Student: The target is a PepSY domain-containing protein from Plesiomonas. Its site spans an acidic N-terminal loop, helical segments and several strands.

Target sequence: MASQTGADPLPELELDDDVQDTALAATQAGLIQPYSLLLQQVERDLNGRIIEVELDEDDGVWEYELKLLGAANNVIKVKYNATTLKILKIKGHDLDSVLRHGVDLSQLDD

Starting minibinder: PPRRKLRIVKAMPKRMRRILAAGYVAVQDVYRQKKDARIRMMAVDALFDLGSERITFEEFIERIEALLAAQ

Here is the predicted structure of the unmutated complex.
Amino acid sequence: MASQTGADPLPELELDDDVQDTALAATQAGLIQPYSLLLQQVERDLNGRIIEVELDEDDGVWEYELKLLGAANNVIKVKYNATTLKILKIKGHDLDSVLRHGVDLSQLDD
Amino acid sequence: PPRRKLRIVKAMPKRMRRILAAGYVAVQDVYRQKKDARIRMMAVDALFDLGSERITFEEFIERIEALLAAQ
Repeated sequence: MASQTGADPLPELELDDDVQDTALAATQAGLIQPYSLLLQQVERDLNGRIIEVELDEDDGVWEYELKLLGAANNVIKVKYNATTLKILKIKGHDLDSVLRHGVDLSQLDD
Repeated sequence: PPRRKLRIVKAMPKRMRRILAAGYVAVQDVYRQKKDARIRMMAVDALFDLGSERITFEEFIERIEALLAAQ
């Protein structure tokens, strides 16, 4: 049986983790915003360099969890709601130097 | 022909599984925005390098951003 010959191989991502299966469904349903939109939002909110991103679900809420380096090589941990791209939590040393002007954190639970 | 497969297994540390979940979503974003097979393959290569710890997540982000910016 011949199917496609000479076609560019499409990479296949095989996942054995339940989080990955539900992350795909959540992305397709709009519950997880695209990675590029997260990057754009981080650039608007924060002054630092992303060194790590984690994706997880907590009690029905999908979250992007980030580590950033500020200008003084200080590590800042940030949690974003993956659906709304709003900051849920931010902690670290010297937050004033990392937060850009206009970021409202008045409702965050410390 | 054999297809490349990335396996995220429960035996991995939880932090690594969450990092690879984020990386997977980033590669899906490259697939959504770029139709060039070479760009798509480079994104998957970066994810494999990340999963095998040949590169850091910072290096992974740099590769993905470059691919998203490519024409």

Tutor: Every structure and every effect on binding here comes from computational prediction, with nothing measured. Each mutant is made from and compared with the template, the best binder so far.

Student: Does R to I at position 18 reduce the binder's hold on the target?

Tutor: Yes, the predicted hold is greatly reduced. In helix 1, the binder's R18 forms salt bridges with target E54 and D56 and a backbone hydrogen bond with target L55. With isoleucine, the binder cannot be placed reliably. Losing a positive charge beside those acids probably contributes.

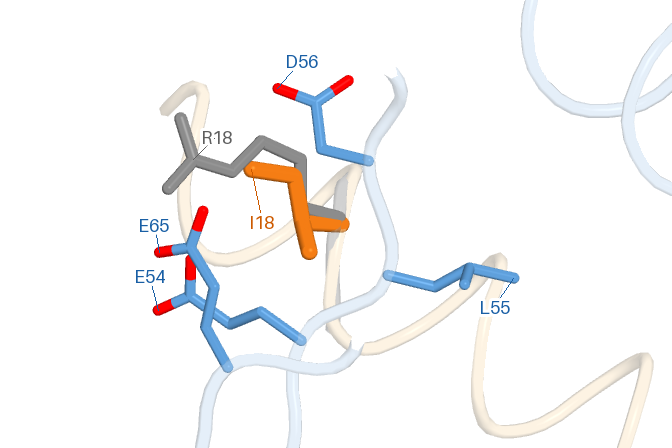
R to I at position 18, overlaid on the template's pose, with the old side chain gray, the new one orange and target E54, L55, D56 and E65 blue. The close-ups each come from a single predicted structure, whose polar contacts are dashed; the text counts only contacts that most of the models share.

Student: Is the mutant with A to K at position 22 going to bind worse?

Tutor: Yes, far worse in the prediction. The binder's A22, in helix 1, rests against target V53 and E54. Lysine yields no dependable complex, which suggests there is too little room for a long, charged side chain.

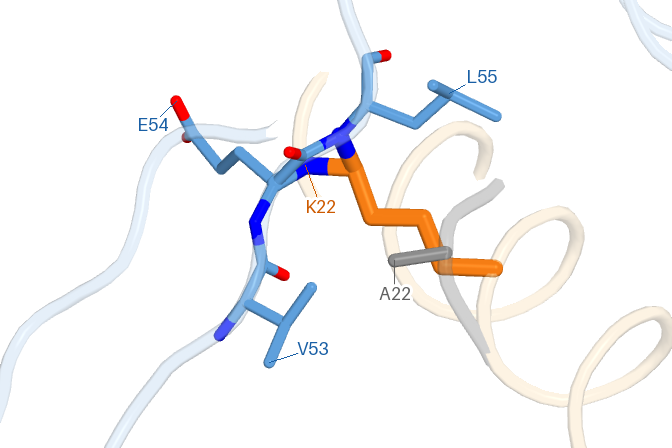
A to K at position 22, beside target V53, E54 and L55.

Student: Would L to T at position 20 hurt the binder's grip?

Tutor: No, binding is expected to hold steady. Neither side chain at this helix 1 position makes lasting contact with the target, which may explain the tolerance. The template keeps leucine.

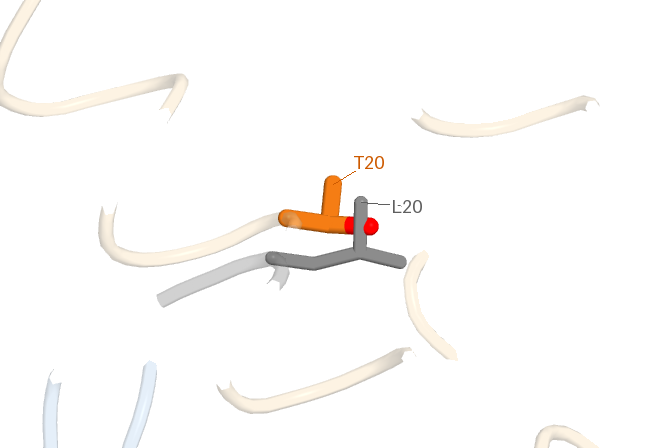
L to T at position 20, with no target residue near enough to draw.

Student: How does D to H at position 29 affect recognition of the target?

Tutor: Predicted recognition suffers badly. The binder's D29, in helix 1, lies against target Y35 and hydrogen bonds to the backbone and side chain of target S36. Histidine leaves the binder's placement uncertain, perhaps because its ring cannot reproduce the bonds of a compact carboxylate.

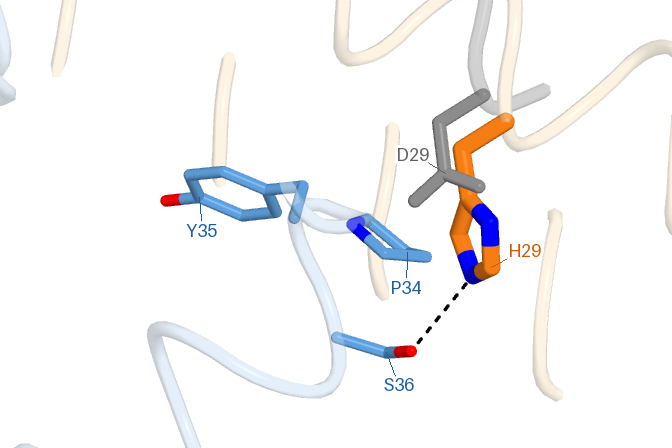
D to H at position 29, near target P34, Y35 and S36.

Student: Is the mutant with A to G at position 37 and E to D at position 58 worse at binding than the template?

Tutor: Yes, it is predicted to be worse. In helix 3, aspartate keeps glutamate's salt bridge to target R49 and its packing on target I51, but loses the backbone hydrogen bond to I51. Glycine gives up a faint contact with target D8 and may loosen helix 2. Either mutation could be responsible.

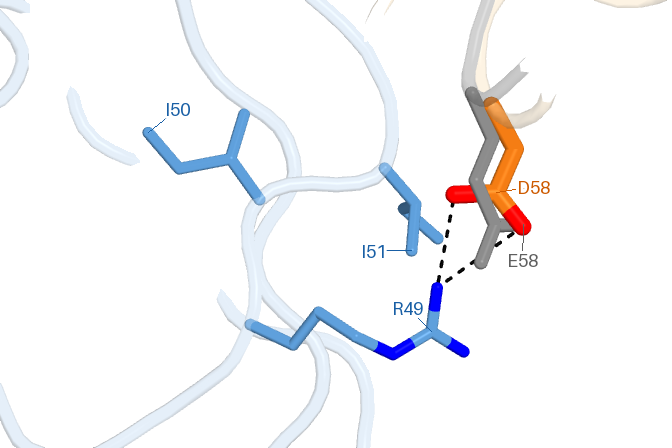
E to D at position 58, with target R49, I50 and I51.

Student: What consequence does A to L at position 26 have for binding?

Tutor: Modelled binding becomes much weaker. The binder's A26, in helix 1, sits against target Y35, and with leucine no convincing arrangement emerges. The helix probably passes too close to that ring to fit a larger group.

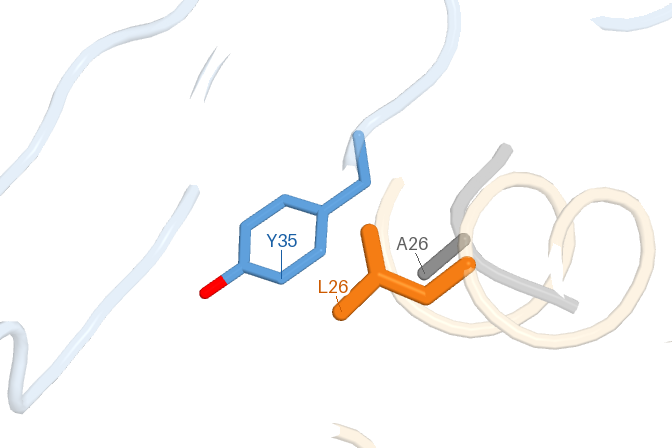
A to L at position 26, next to target Y35.

Student: Do V to D at position 25 and F to V at position 57 together loosen the hold?

Tutor: Yes, the computed hold drops sharply, and the binder finds no reliable position. In the template, its V25 in helix 1 grazes a largely nonpolar patch including target I32, L55 and Y64, while its F57 in helix 3 covers target E52 and V53. Burying a charge or removing the ring could each be costly.

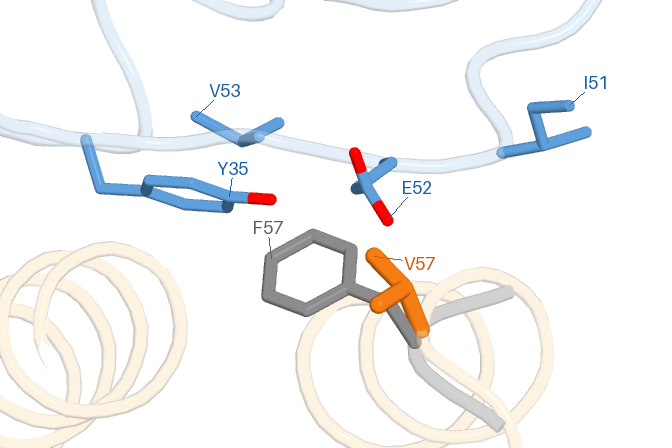
F to V at position 57, overlaid on the template's pose, with target Y35, I51, E52 and V53.

Student: Will R to P at position 18 with Q to M at position 33 bind worse?

Tutor: Yes, worse, by prediction. Proline keeps the backbone bond to target L55 but loses the salt bridges to target E54 and D56, and the binder's R15 loses its bridges too. Further along helix 1, methionine only brushes target S36, where glutamine made a hydrogen bond. These polar losses plausibly matter, though they don't explain why this pair does less harm than isoleucine at position 18.

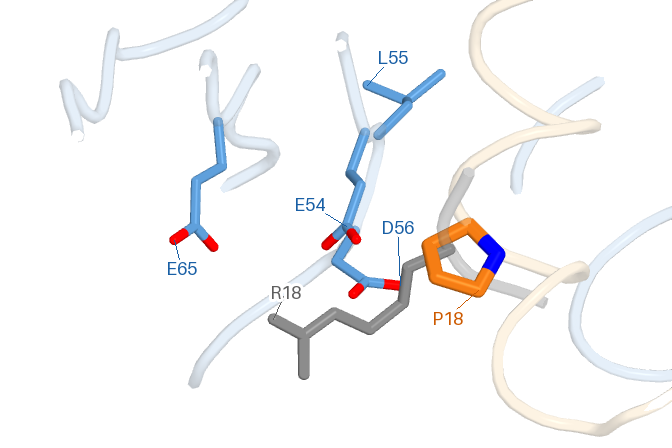
R to P at position 18, with target E54, L55, D56 and E65.

Student: Would I to Y at position 19 weaken the grip?

Tutor: Yes, a weaker grip is expected. Both side chains reach from helix 1 to target E52 and E54, and tyrosine even adds a hydrogen bond to E52. The contacts don't account for the decline.

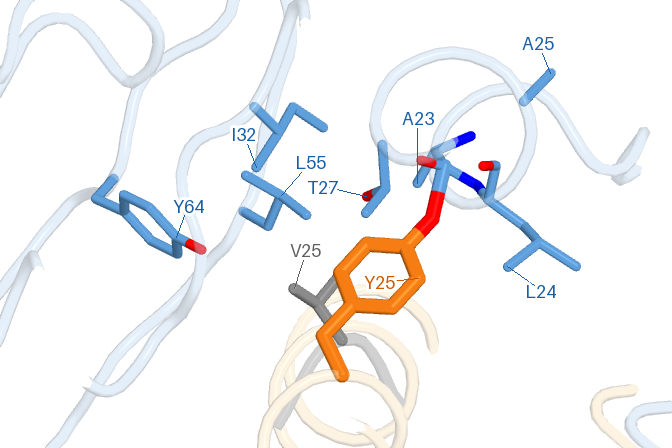
V to Y at position 25, among target A23, L24, T27, I32, L55 and Y64.

Student: And what does V to Y at position 25 do to recognition?

Tutor: Predicted recognition suffers greatly. The binder's V25 lightly meets target T27, I32, Y35, L55 and Y64, whereas tyrosine gives no trustworthy complex. Together with the aspartate mutant, this suggests a recess suited to a modest, nonpolar side chain.

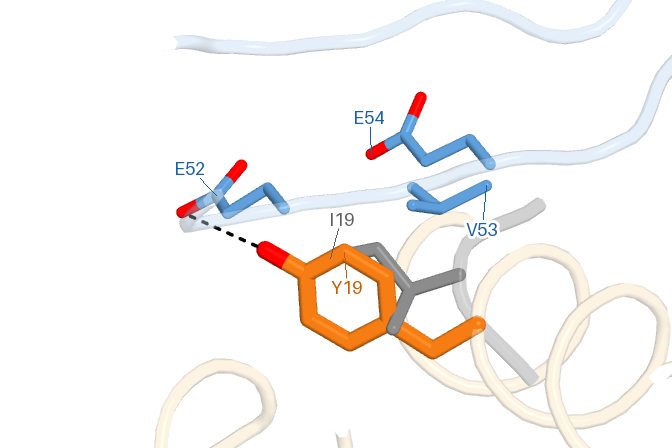
I to Y at position 19, beside target E52, V53 and E54.

Student: Does R to P at position 4 make a poorer binder than the template?

Tutor: Yes, a poorer one is predicted. R4, in the binder's N-terminal loop, makes a backbone hydrogen bond with target E12. Proline loses it and only skims target P11, possibly because its ring restricts the backbone and leaves no amide hydrogen.

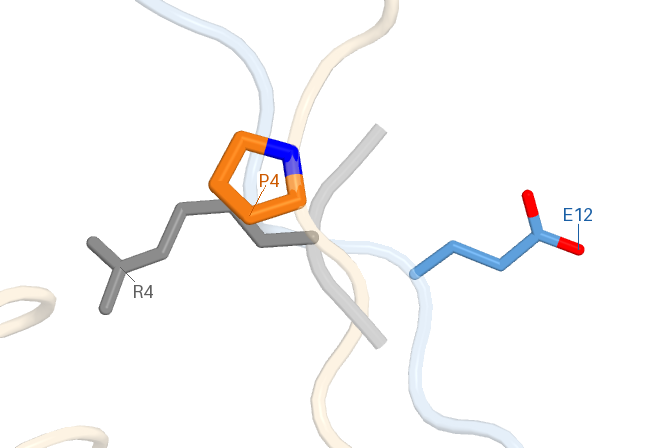
R to P at position 4, near target E12.

Student: What happens to binding with I to N at position 8?

Tutor: Predicted binding becomes far stronger, and this mutant is the new template. The binder's I8 lies against target L15 and Q20, while asparagine has no persistent contact. In the same loop, the binder's L6 loses a backbone bond and its R7 a salt bridge, both with target E14. Such losses don't explain the gain, though the loop may settle differently.

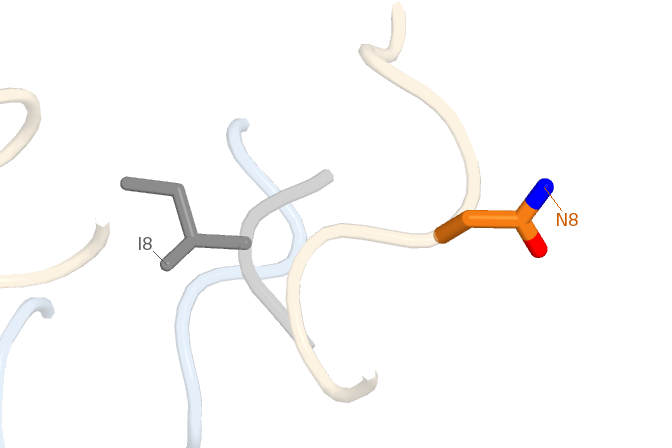
I to N at position 8, with the old binder overlaid on the new pose and no target residue near enough to draw.

Student: Does K to Q at position 35 reduce the hold?

Tutor: No, the modelled hold is about the same. This loop lysine has no regular partner on the target. Glutamine reaches target T5, apparently too peripheral a contact to matter, and is not carried forward.

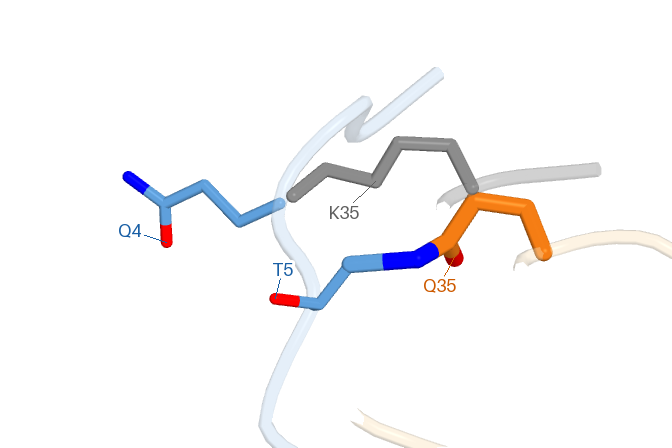
K to Q at position 35, near target Q4 and T5.

Student: Is K to R at position 5 going to make binding worse?

Tutor: No, the two are predicted to bind about equally. The loop's lysine just reaches target E14, whereas arginine forms a salt bridge with it. An exposed ion pair may gain little over contact with water. Lysine stays.

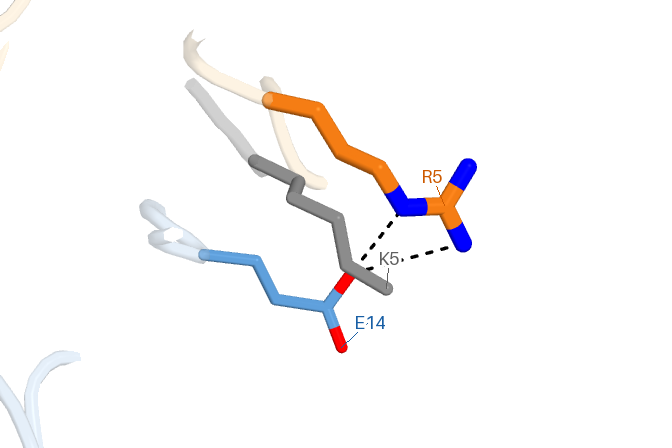
K to R at position 5, with the old binder overlaid on the new pose, beside target E14.

Student: Would E to R at position 65 with L to Y at position 68 hurt the grip?

Tutor: No, they improve the predicted grip, and both join the template. In helix 3, tyrosine settles against target Y35 and S36, which leucine hardly reaches. Arginine trades glutamate's packing on target L39 for light contact with target L39 and I50. The broader ring may help, as may positive charge near an acidic target, but their shares can't be separated.

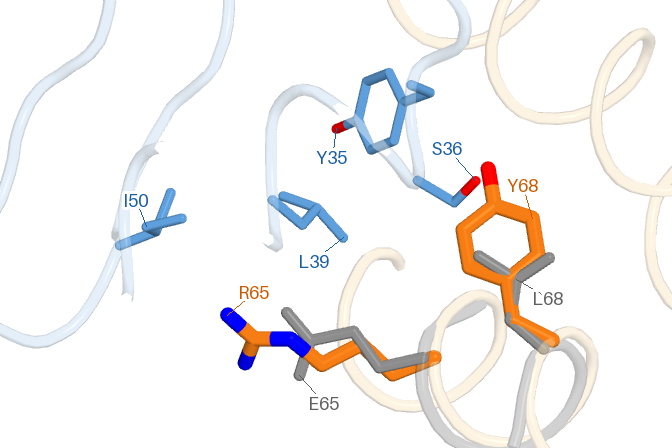
L to Y at position 68 and E to R at position 65, with target Y35, S36, L39 and I50.

Student: What is the effect of D to G at position 29 on recognition?

Tutor: Recognition is predicted to suffer. Glycine gives up aspartate's packing on target P34 and its hydrogen bonds to target S36, and the binder's Y68 loses its packing on target Y35. As with histidine, the missing carboxylate is a likely cause.

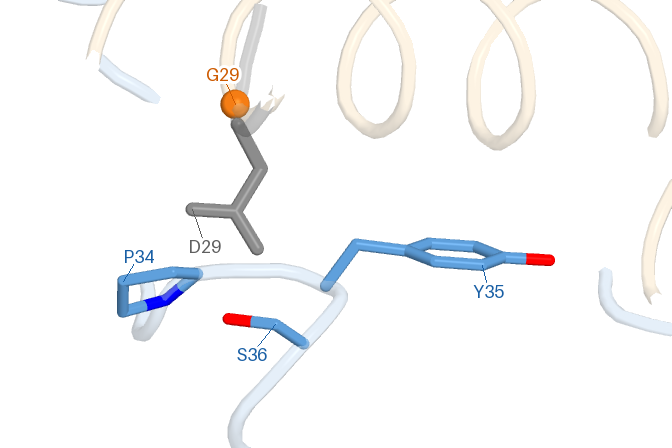
D to G at position 29, beside target P34, Y35 and S36.

Student: Is the mutant with R to N at position 17 and Y to F at position 24 worse than the template?

Tutor: No, their computed binding is comparable, and the template stands. In helix 1, asparagine grazes target D16 and V19, where arginine has no stable contact. Phenylalanine keeps target L10 and L13 but exchanges target L15 and Q20 for L24. The binder's R18 also loses its bridge to target D56, so gains and losses may offset each other.

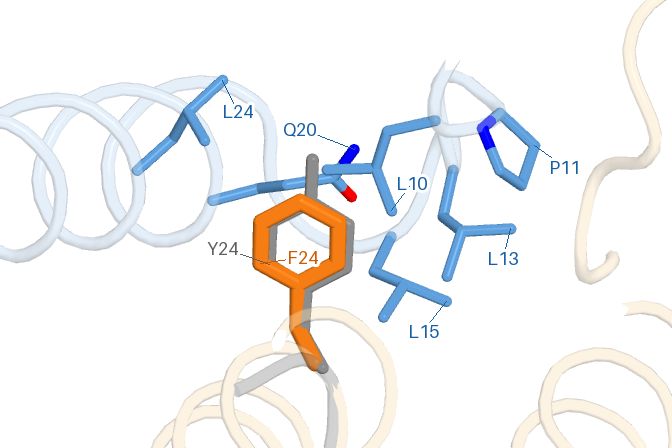
Y to F at position 24, among target L10, P11, L13, L15, Q20 and L24.

Student: What consequence does A to L at position 21 have?

Tutor: Predicted binding becomes stronger, and leucine enters the template. From helix 1, alanine contacts only target L55, while leucine also reaches target V19 and A23. It seems to fill nonpolar space between a target strand and helix.

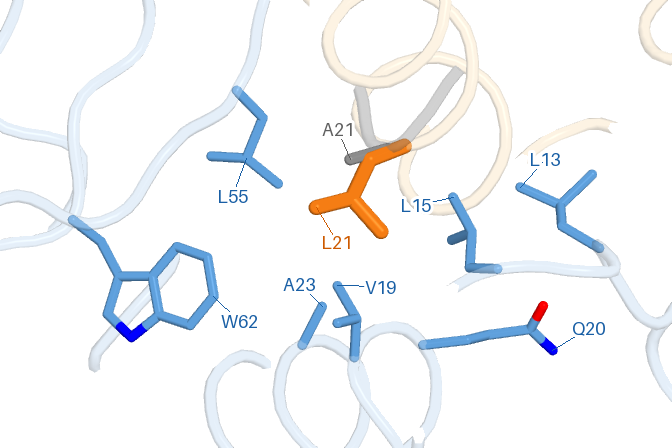
A to L at position 21, among target residues including V19, A23, L55 and W62.

Student: Do A to E at position 26 and D to S at position 29 reduce the hold?

Tutor: Yes, the expected hold is far weaker. Glutamate replaces alanine's packing on target Y35 with a hydrogen bond to its backbone. Serine loses the bonds to target S36 and scarcely meets target P34, and the binder's loop loses backbone bonds to target E14. Both positions are sensitive when mutated alone, so both may contribute.

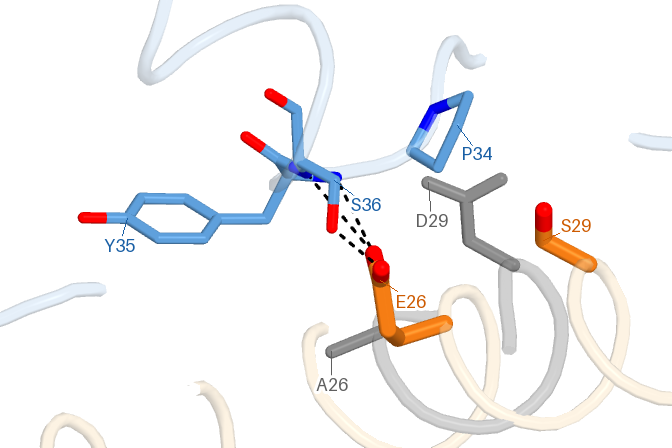
D to S at position 29 and A to E at position 26, with target P34, Y35 and S36.

Student: Which design comes out best overall?

Tutor: The one carrying I to N at position 8, A to L at position 21, E to R at position 65 and L to Y at position 68. It is predicted to bind far better than the start, with a confidently modelled interface.

Its sequence: PPRRKLRNVKAMPKRMRRILLAGYVAVQDVYRQKKDARIRMMAVDALFDLGSERITFEEFIERIRALYAAQ

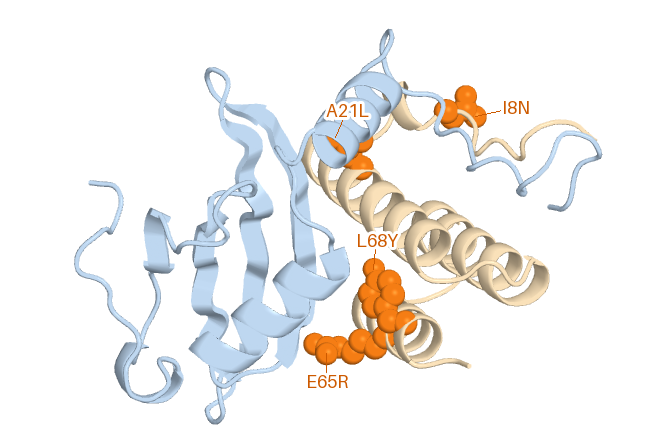
The whole final complex, with the target pale blue, the binder pale orange and side chains that differ from the start as orange spheres.

Student: So what does this target want from a binder?

Tutor: The predictions favor a closely fitted helix 1. That means arginine at position 18 for target E54 and D56, aspartate at 29 for target S36, alanines at 22 and 26, valine at 25 and isoleucine over tyrosine at 19. Position 21 has room for leucine.

In helix 3, they favor keeping the binder's F57 and E58 against the target's strand and adding R65 with Y68, though all that evidence comes from paired mutations. In the N-terminal loop, they favor asparagine over isoleucine at 8 and a backbone at 4 that can bond to target E12. They weigh against bulk or charge at 22, 25 and 26, proline at 4, and replacing the binder's R18 or D29.